A 93-residue minibinder for an actinomycete pentapeptide repeat protein

The target is a pentapeptide repeat-containing protein from Actinomycetes, and the sequence used may be one domain of it.

Target sequence: MTTAYGRTPDNVRRWPVDVRARRAIADYLESLPADPASEQTTAMLLNGRGLDFTDADLSGLDLLGAELSEAGLNRVLLIGADLYTAWLADAVLAGADLSGADLRKVQGRGCRAQEAKLLGADMQQADFSHSDLRGADLRGARLMRATFSGADLRNADLRNCVLERTRLTGARIADAHVDGAAGLLIGPVDIGVDSAVPLDGPDLEAWFASRGAPDVKALRTG

Starting binder, the first parent sequence: GKKSVKEAAMYGDKQYDIKVYKIEKEYGGKDLKLAYELSKKAAKEVLEKSVASYKKDDGASDEEAEKARKKLAKLLTKALADDFDVEPNFDFD

The predicted pose of the binder on its target:
């Protein structure tokens, strides 16, 4: 028998100060069955839309499918948390630590995640379109089939990230660190510092190669 | 409040994803064919339950329910194709 970690109130390392956010987490965790296999057909999900979780330590929690759209998550710790298919649209995640989190199929359109730590996060099929990821640490992140269309990745650390049909159409990546990134991405990608400089296909591949990422391939779109 | 047609479909798609997550955790590395068949079954169940819930719990009209069904079916077809690297298929009947 394995007690599923991250599924009880005792697993919260630091509660949010905000009473509504604290109550939402407590109610959610108290509602979870001890054995995940005994859950009903419709999953019980955290309802945290628009709530303020700033500075909480929610690392390791089972937050499967959490509704966190428009939530305040600045500097929150979510290290190794399970956020599979969570909704984070327009959430504020500046400086949050999501290293090692399961972010597969996350809906993060428009989120503000400047300086967020996403080291080794599993972001397969996640949607961070139009998000602000300036200075974010994405080293070793799994980005297969993720989309960053229109995202701002300037100064982000993309070293050793794994790409496969990763959509970066219209994304900005000036001054990003890409050493060791590998796989197939979809452009065009804007490498401009001030004015847009969209690159695609072989030109984009050359840009990556010149910065230590010779194994990046760019699918031509036009 | 009452979900829009789009919100109802998106919620159904999330519930499907959660079911597939559990199916793949149990069978994905052991029996991919079984995982795929179970996931197709889950998609059909989610489609029916989500539309029924939209009508019953949100008071959606027959027209709204049909629009939500079409949107959700399209989402689930794409999700199955992406999850299992197969051709899209719209047969939920």
């Amino acid at each position: 028998m394995t007690t599923a970690y991250g599924r009880t109130p005792d697993n919260v390392r630091r509660w949010p100060v905000d009473v509504r956010a604290r109550r939402a987490i407590a109610d959610y965790l108290e509602s979870l069955p001890a054995d995940p296999a005994s859950e009903q057909t419709t999953a019980m999900l955290l309802n945290g839309r628009g709530l303020d979780f700033t500075d909480a330590d929610l690392s390791g929690l089972d937050l499967l499918g959490a509704e966190l759209s428009e939530a305040g998550l600045n500097r929150v710790l979510l290290i190794g948390a399970d956020l599979y298919t969570a909704w984070l649209a327009d959430a504020v995640l500046a400086g949050a630590d999501l290293s090692g989190a399961d972010l597969r199929k996350v809906q993060g359109r428009g989120c503000r995640a400047q300086e967020a730590k996403l080291l080794g996060a599993d972001m397969q099929q996640a949607d961070f379109s139009h998000s602000d990821l300036r200075g974010a640490d994405l080293r070793g992140a799994r980005l297969m089939r993720a989309t960053f269309s229109g995202a701002d990745l300037r100064n982000a650390d993309l070293r050793n990230c794994v790409l496969e049909r990763t959509r970066l159409t219209g994304a900005r990546i000036a001054d990003a660190h890409v050493d060791g990134a590998a796989g197939l991405l979809i452009g065009p990608v804007d490498i401009g510092v001030d004015s847009a400089v969209p690159l695609d296909g072989p030109d984009l591949e050359a840009w990556f190669a010149s910065r230590g990422a010779p194994d990046v391939k760019a699918l031509r779109t036009g | 409040g009452k979900k829009s047609v789009k919100e109802a479909a998106m919620y159904g798609d999330k519930q499907y994803d959660i079911k597939v997550y559990k199916i793949e955790k149990e069978y994905g590395g052991k029996d991919l064919k079984l995982a795929y068949e179970l996931s197709k079954k889950a998609a059909k169940e989610v489609l029916e339950k989500s539309v029924a819930s939209y009508k019953k719990d949100d008071g959606a009209s027959d027209e709204e329910a049909e629009k939500a069904r079409k949107k959700l079916a399209k989402l689930l077809t794409k999700a199955l194709a992406d999850d299992f690297d197969v051709e899209p298929n719209f047969d939920f009947d």

Every contact and every outcome below was inferred from predicted structures; nothing here was measured.

The first mutant combined two swaps in the binder, K22Y and D83N. Lys22, on the binder's first helix, formed a salt bridge with the target's Glu39. Asp83, on the third helix, formed another with the target's Lys105. The K22Y, D83N mutant was predicted to bind the target far less avidly than the parent sequence, which stayed as it was. The model no longer placed the binder with any confidence, so no new contacts can be read. A likely reason is charge: both swaps put a neutral side chain where a charged one had faced its opposite. The pair cannot say which loss mattered more.

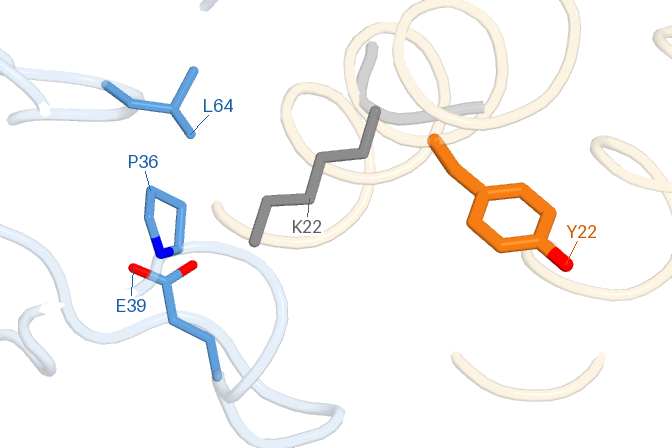
K22Y, with the old side chain in gray and the new one in orange, laid onto the parent's pose beside the target's Pro36, Glu39 and Leu64 in blue. Here and below, any dashes link polar atoms that lie close in one sampled model; the discussion ignores those that don't recur across predictions.

The next mutant carried D83E alone. The swap kept the negative charge that paired with the target's Lys105 but made the side chain one carbon longer. In prediction, the binder bearing D83E underperformed the parent sequence, which was retained. Glu83 made no lasting contact with the target. Around it, the binder's Tyr11 now packed against the target's Leu45, Gln15 packed against Ala43, and Asp17 moved its packing from Thr85 to Tyr84. The likely lesson is one of size: at this position the right charge did not make up for a side chain of a different length.

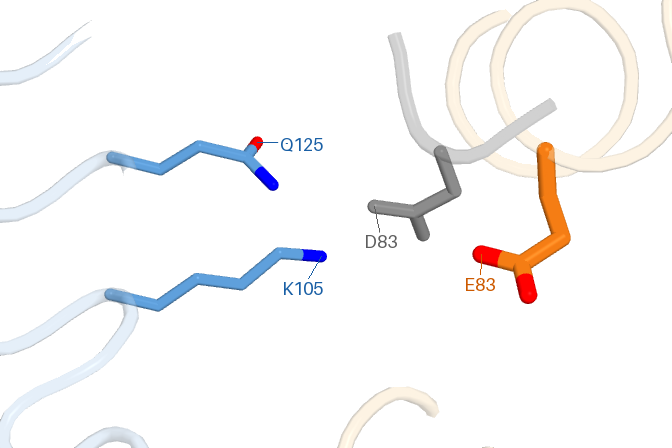
D83E on the binder, near the target's Lys105 and Gln125.

Y21K and E45K were then tried together. Tyr21, on the binder's first helix, packed against the target's Leu64 and Tyr84 and hydrogen-bonded to Asp82. Glu45, on the second helix, made only slight contact with the target's Thr41. The computed annotation for Y21K with E45K was strongly affinity-reducing, and neither swap was kept. The pose was too uncertain to show what either lysine did. Lysine has no aromatic ring to replace the one that lay against Leu64 and Tyr84, which may explain much of the loss, though E45K was not tested separately.

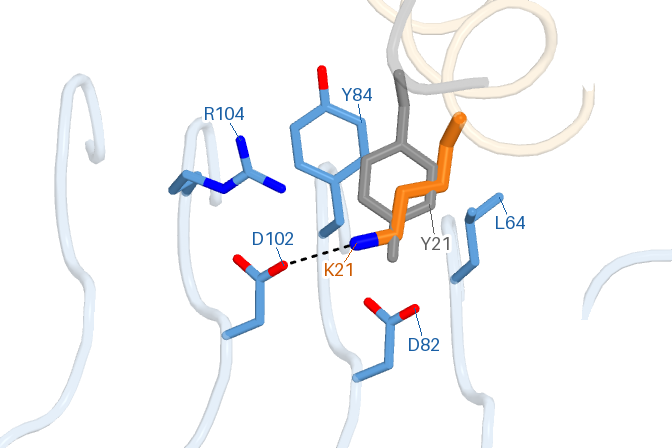
Y21K on the binder, near the target's Leu64, Asp82, Tyr84, Asp102 and Arg104.

Another double mutant changed neighbors on the first helix, K14E and Q15K. The side chain of Lys14 hydrogen-bonded to the backbone of the target's Gly65 and packed against Gly65, Thr85 and Trp87. The side chain of Gln15 hydrogen-bonded to the backbone of Ala43. Relative to the parent sequence, K14E with Q15K was predicted to disfavor complex formation strongly, so the parent stood. No reliable pose emerged from which to read replacement contacts. K14E swapped a long, positively charged side chain for a shorter, negative one, and could hardly be expected to preserve what Lys14 had done. Even so, the blame cannot be divided between the two swaps on this evidence.

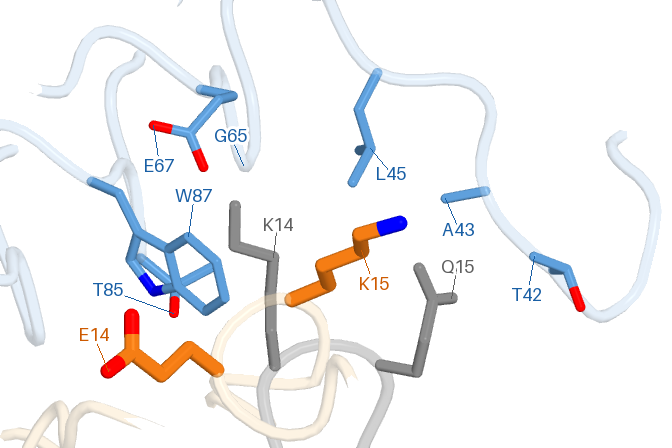
K14E and Q15K, laid onto the parent's pose, near the target's Thr42, Ala43, Leu45, Gly65, Glu67, Thr85 and Trp87.

Tyr21 was changed again, this time by Y21G, together with K49Y. In the parent, Tyr21 still had its packing against the target's Leu64 and Tyr84 and its hydrogen bond to Asp82. Lys49, on the binder's second helix, only brushed the target's Thr41. From the prediction, it would seem that Y21G with K49Y left affinity for the target far lower, and the parent was unchanged. Again the model was unsure where the binder sat. Glycine has no side chain, so it could supply neither the ring nor the hydrogen bond of Tyr21, a plausible cause that the accompanying K49Y keeps from being proven.

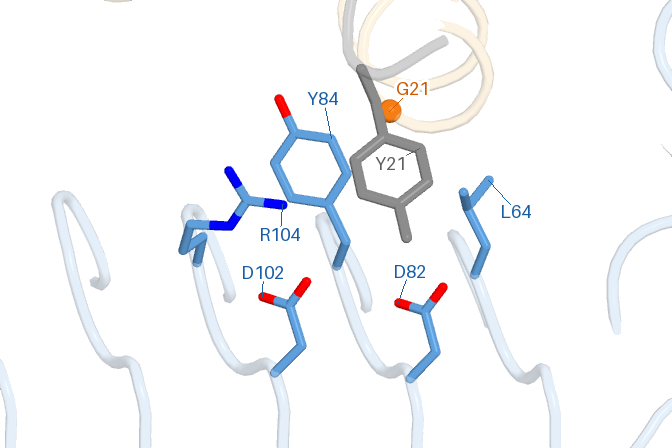
Y21G on the binder, near the target's Leu64, Asp82, Tyr84, Asp102 and Arg104.

The next mutant paired I18F with Y21K. Ile18, on the first helix, packed against the target's Ala43, Leu45, Leu64 and Thr85, next to the site filled by Tyr21. The I18F, Y21K mutant was expected to bind the target far less avidly than the parent sequence, and neither swap went forward. With no dependable pose, the new contacts are unknown. The loss of Tyr21's aromatic ring is again a reasonable suspect, but the larger Phe18 may have contributed too.

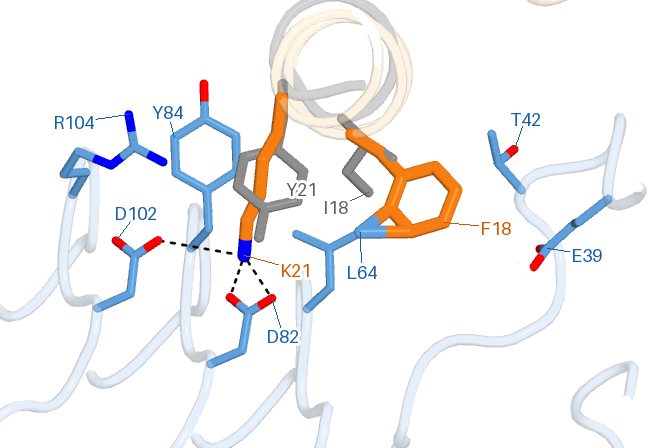
I18F and Y21K on the binder, near the target's Glu39, Thr42, Leu64, Asp82, Tyr84, Asp102 and Arg104.

I18V then tested the isoleucine position alone. Valine is also greasy and branched, but one carbon smaller. The residue it replaced packed against the target's Ala43, Leu45, Leu64 and Thr85. By prediction, the binder bearing I18V greatly underperformed the parent sequence, so Ile18 stayed. Confidence in the pose was lost here too. Since this was a single swap, the result can be assigned to it, and the smaller side chain probably filled the space among those target residues less well.

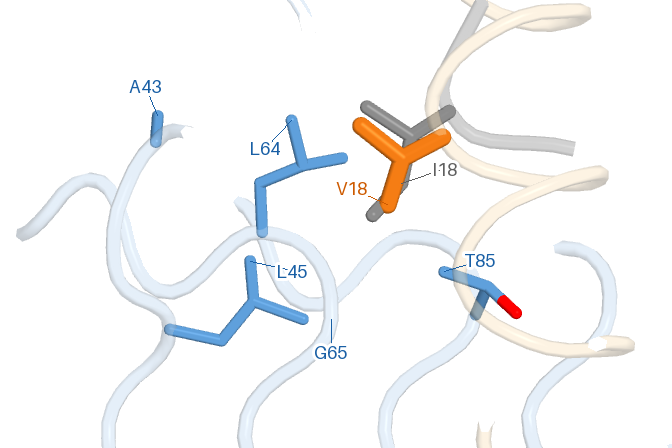
I18V on the binder, near the target's Ala43, Leu45, Leu64, Gly65 and Thr85.

The next swap, D85Y, lay in the loop after the binder's third helix. Asp85 had no steady contact with the target. The computed annotation for D85Y was strongly affinity-reducing, and Asp85 was kept. The pose became unreliable, and the parent's contacts do not explain so large an effect. The swap did replace a small, negatively charged side chain with a large aromatic one, so charge or size could be involved.

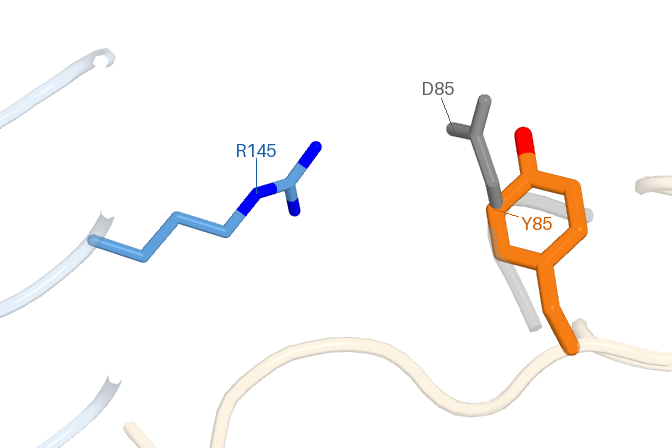
D85Y, laid onto the parent's pose, near the target's Arg145.

Q15S returned to the first helix. Gln15's side chain hydrogen-bonded to the backbone of the target's Ala43, and serine is polar but much shorter. Relative to the parent sequence, Q15S was predicted to leave complex formation with the target about unaffected, and it was not carried forward. Ser15 made only slight contact with Thr42. The binder's Ile18 no longer packed against Ala43 or Leu64, and Lys19 lost its hydrogen bond to the backbone of Thr41. The short polar side chain appears to have been tolerated, although the contacts do not show what offset these losses.

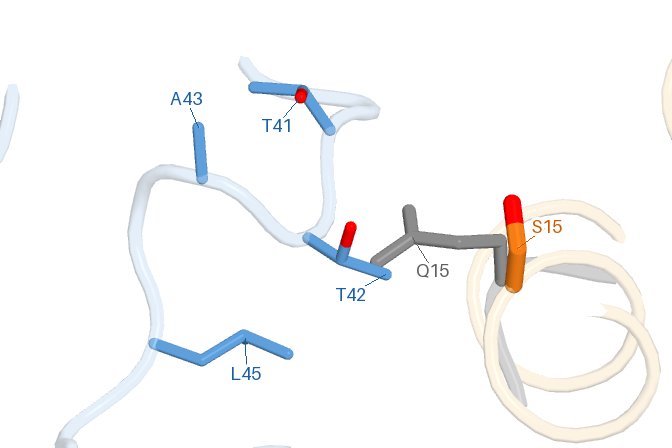
Q15S on the binder, near the target's Thr41, Thr42, Ala43 and Leu45.

K19F and D83E came next as a pair. Lys19, on the first helix, packed against the target's Thr41 and hydrogen-bonded through its side chain to that residue's backbone. Asp83 held its salt bridge with Lys105. From the prediction, it would seem that K19F with D83E left affinity for the target lower, and the parent remained in place. Phe19 packed against Gln40, while Glu83 again found no steady partner. Tyr11 gained packing on Leu45 and Lys49 on Thr42, but Asp17 lost its packing on Lys105 and Ile18 its packing on Ala43. D83E alone had already been predicted to weaken binding, so it may account for this result, and the effect of K19F remains open.

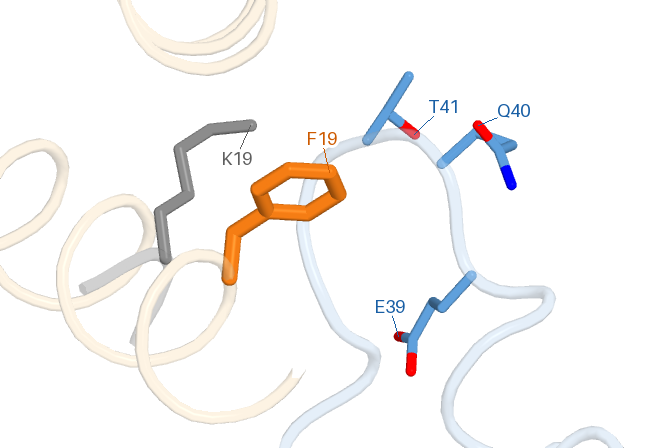
K19F on the binder, near the target's Glu39, Gln40 and Thr41.

K19T examined the same lysine alone, replacing a long charged side chain with a short polar one. Lys19 still had its packing and hydrogen bond at the target's Thr41. The K19T mutant was expected to bind the target about as the parent sequence did, and the parent was left unchanged. Thr19 made only slight contact with Thr41. The simplest inference is that Lys19's charge and length contributed little to predicted binding in this parent.

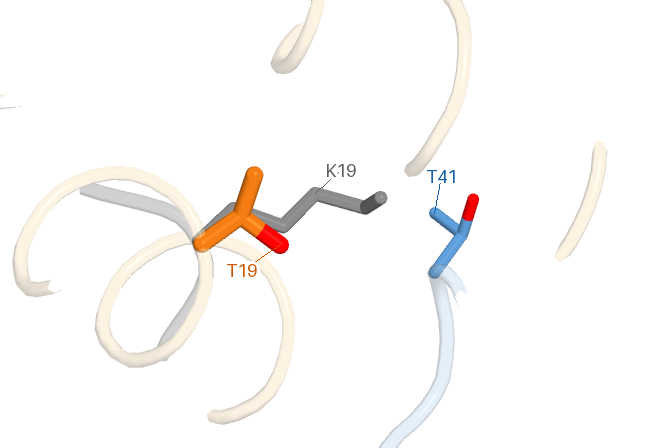
K19T on the binder, near the target's Thr41.

D85L put a greasy side chain at the loop position tried earlier. Asp85 still made no steady contact with the target. In prediction, the binder bearing D85L greatly underperformed the parent sequence, and the aspartate stayed. The pose was again unreliable. Tyrosine and leucine differ in shape and polarity, but both are bulkier than aspartate and lack its negative charge. Either shared feature could matter, though the contacts do not settle the question.

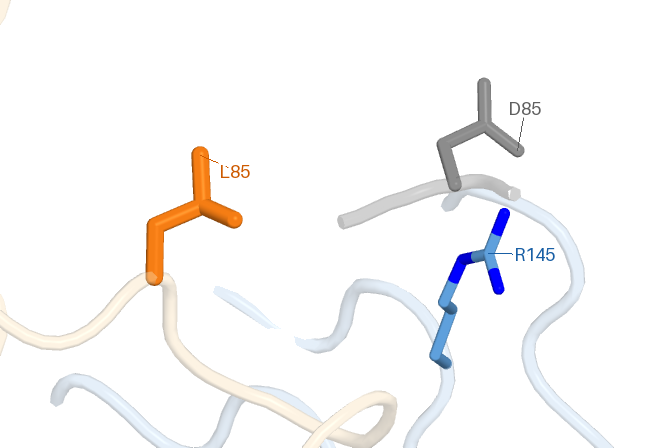
D85L, laid onto the parent's pose, near the target's Arg145.

D83Y gave the third-helix aspartate a large, neutral aromatic replacement. Asp83 was still paired with the target's Lys105. The computed annotation for D83Y was affinity-reducing, and the parent kept its aspartate. Tyr83 made no lasting contact with the target. Tyr11 gained packing on Leu45, while Asp17 lost its packing on Thr85. The missing salt bridge is the likeliest reason, since tyrosine carries no charge to offer Lys105.

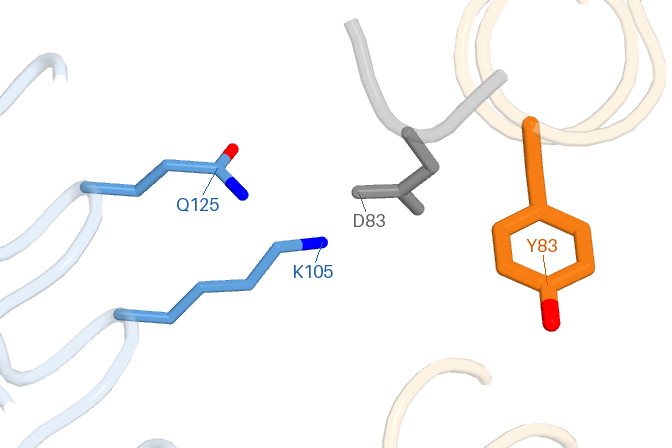
D83Y on the binder, near the target's Lys105 and Gln125.

The next mutant combined K71E and L75K, both on the binder's third helix. Neither Lys71 nor Leu75 had a steady contact with the target. Relative to the parent sequence, K71E with L75K was predicted to favor complex formation with the target, so both swaps were carried forward in a new parent. Glu71 and Lys75 did not touch the target either, and two contacts disappeared: Ile18's packing on Ala43 and Lys19's hydrogen bond to the backbone of Thr41. The interface therefore does not explain the gain. One possibility is that the new, opposite charges, four positions apart on the same helix, help steady the binder itself. The swaps were not separated, so the credit cannot be divided.

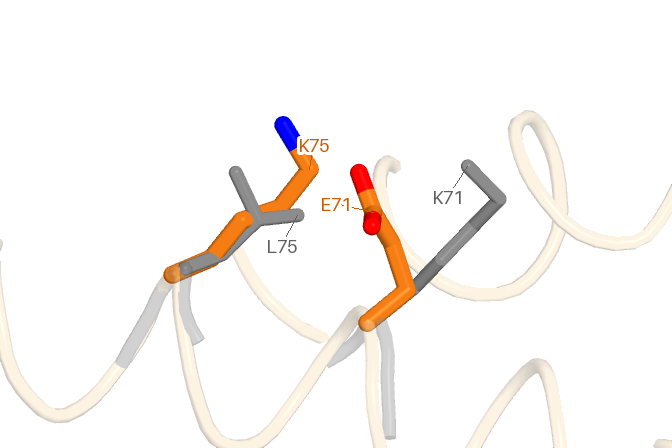
K71E and L75K on the binder's third helix, with no target residue close enough to be drawn.

I18V was then retested in this new parent, together with K22L. Ile18 now packed against the target's Leu45 and Leu64, and Lys22 made only slight contact with Pro36, Glu39 and Leu64. From the prediction, it would seem that I18V with K22L left affinity for the target lower, and neither swap was kept. Val18 had only weak contact with Leu45, Leu64 and Thr85, Leu22 barely reached Leu64, and Lys14 lost its packing on Thr85. The smaller valine probably again filled its site poorly, in line with its result alone, while the share owed to K22L is unknown.

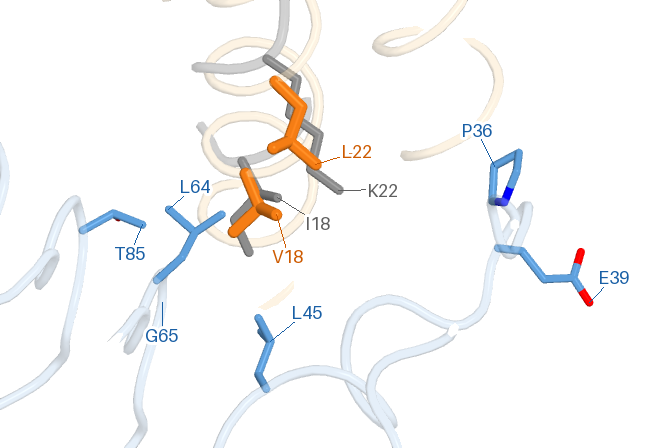
I18V and K22L on the binder, near the target's Pro36, Glu39, Leu45, Leu64, Gly65 and Thr85.

S39A changed the binder's second helix, at a serine with no steady contact with the target. Alanine is slightly smaller and lacks the polar hydroxyl. The S39A mutant was predicted to bind the target far more avidly than the parent sequence, and it became the new parent, with K71E and L75K still in place. Ala39 did not touch the target, but Lys14 gained packing on Thr42, and Lys22 gained a side-chain hydrogen bond to the backbone of Pro36. These gains were indirect and do not fully explain so large an effect. Removing a polar group may have suited the binder's own packing.

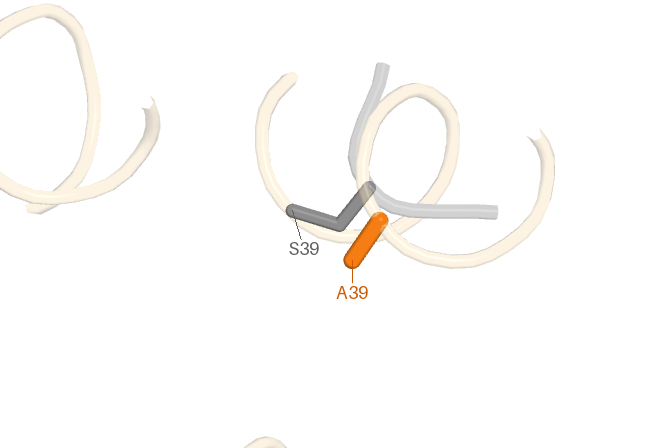
S39A on the binder's second helix, with no target residue close enough to be drawn.

E24Q, on the first helix, removed a negative charge while nearly preserving size. Glu24 made only slight contact with the target's Arg104. In prediction, the binder bearing E24Q performed about like the parent sequence, so the swap was not adopted. Gln24 had no steady contact with the target. Glu24's charge was probably too weakly engaged with Arg104 to matter much.

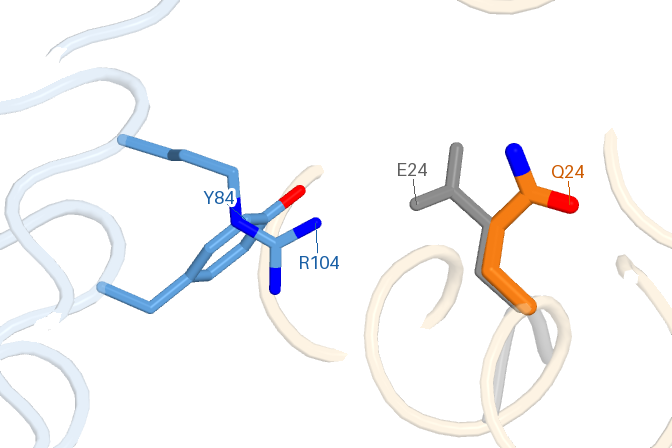
E24Q on the binder, near the target's Tyr84 and Arg104.

The best design overall was therefore the S39A mutant, which differs from the starting binder by K71E, L75K and S39A. It was predicted to bind far better than the start, with a confidently modelled interface.

Best binder sequence: GKKSVKEAAMYGDKQYDIKVYKIEKEYGGKDLKLAYELAKKAAKEVLEKSVASYKKDDGASDEEAEKARKELAKKLTKALADDFDVEPNFDFD

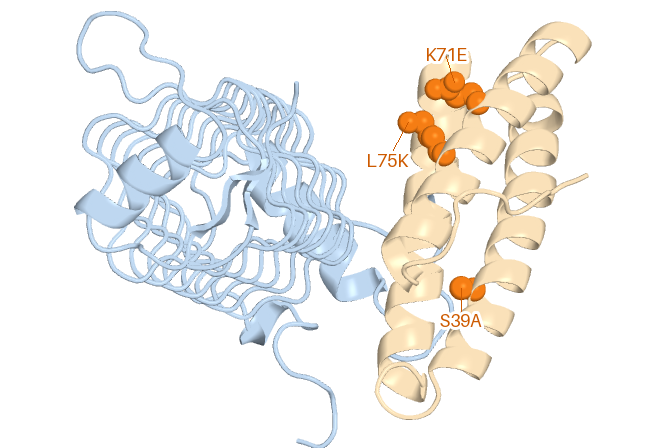
The whole final complex, with the target in pale blue, the binder in pale orange, and the side chains that differ from the start as orange spheres.

For this target, the predictions favor a binder whose first helix carries most of the interface. At its center, position 18 calls for isoleucine: valine was predicted to be worse both alone and in company, and phenylalanine failed in the one pair that included it. Position 21 appears to want tyrosine, which reaches Leu64, Tyr84 and Asp82 on the target. Lysine and glycine both did badly there, though always alongside another swap. Position 14 is best left as lysine, which in the final model packs against Thr42, Gly65 and Trp87; its reversal to glutamate was tested only together with Q15K.

Charge matters most clearly at position 83, where aspartate pairs with the target's Lys105. Glutamate and tyrosine were each predicted to weaken binding when tested alone, so both the charge and the short side chain are worth keeping. Asp17 pairs with the same lysine in the final model and was never varied. Lys22, which hydrogen-bonds there to Gln40 and to the backbone of Pro36 and Ser38, is also a sensible residue to keep, although its replacements were tried only in pairs.

Other positions look more forgiving. Q15S, K19T and E24Q were each predicted to be about neutral, making those sites reasonable places for small polar changes. Asp85 should stay despite having no steady contact with the target, because both bulky, uncharged replacements were predicted to be very damaging. Finally, the predicted gains came from swaps on the second and third helices that never touched the target. The predictions thus favor preserving the first helix's contacts and looking for improvement in the scaffold behind it.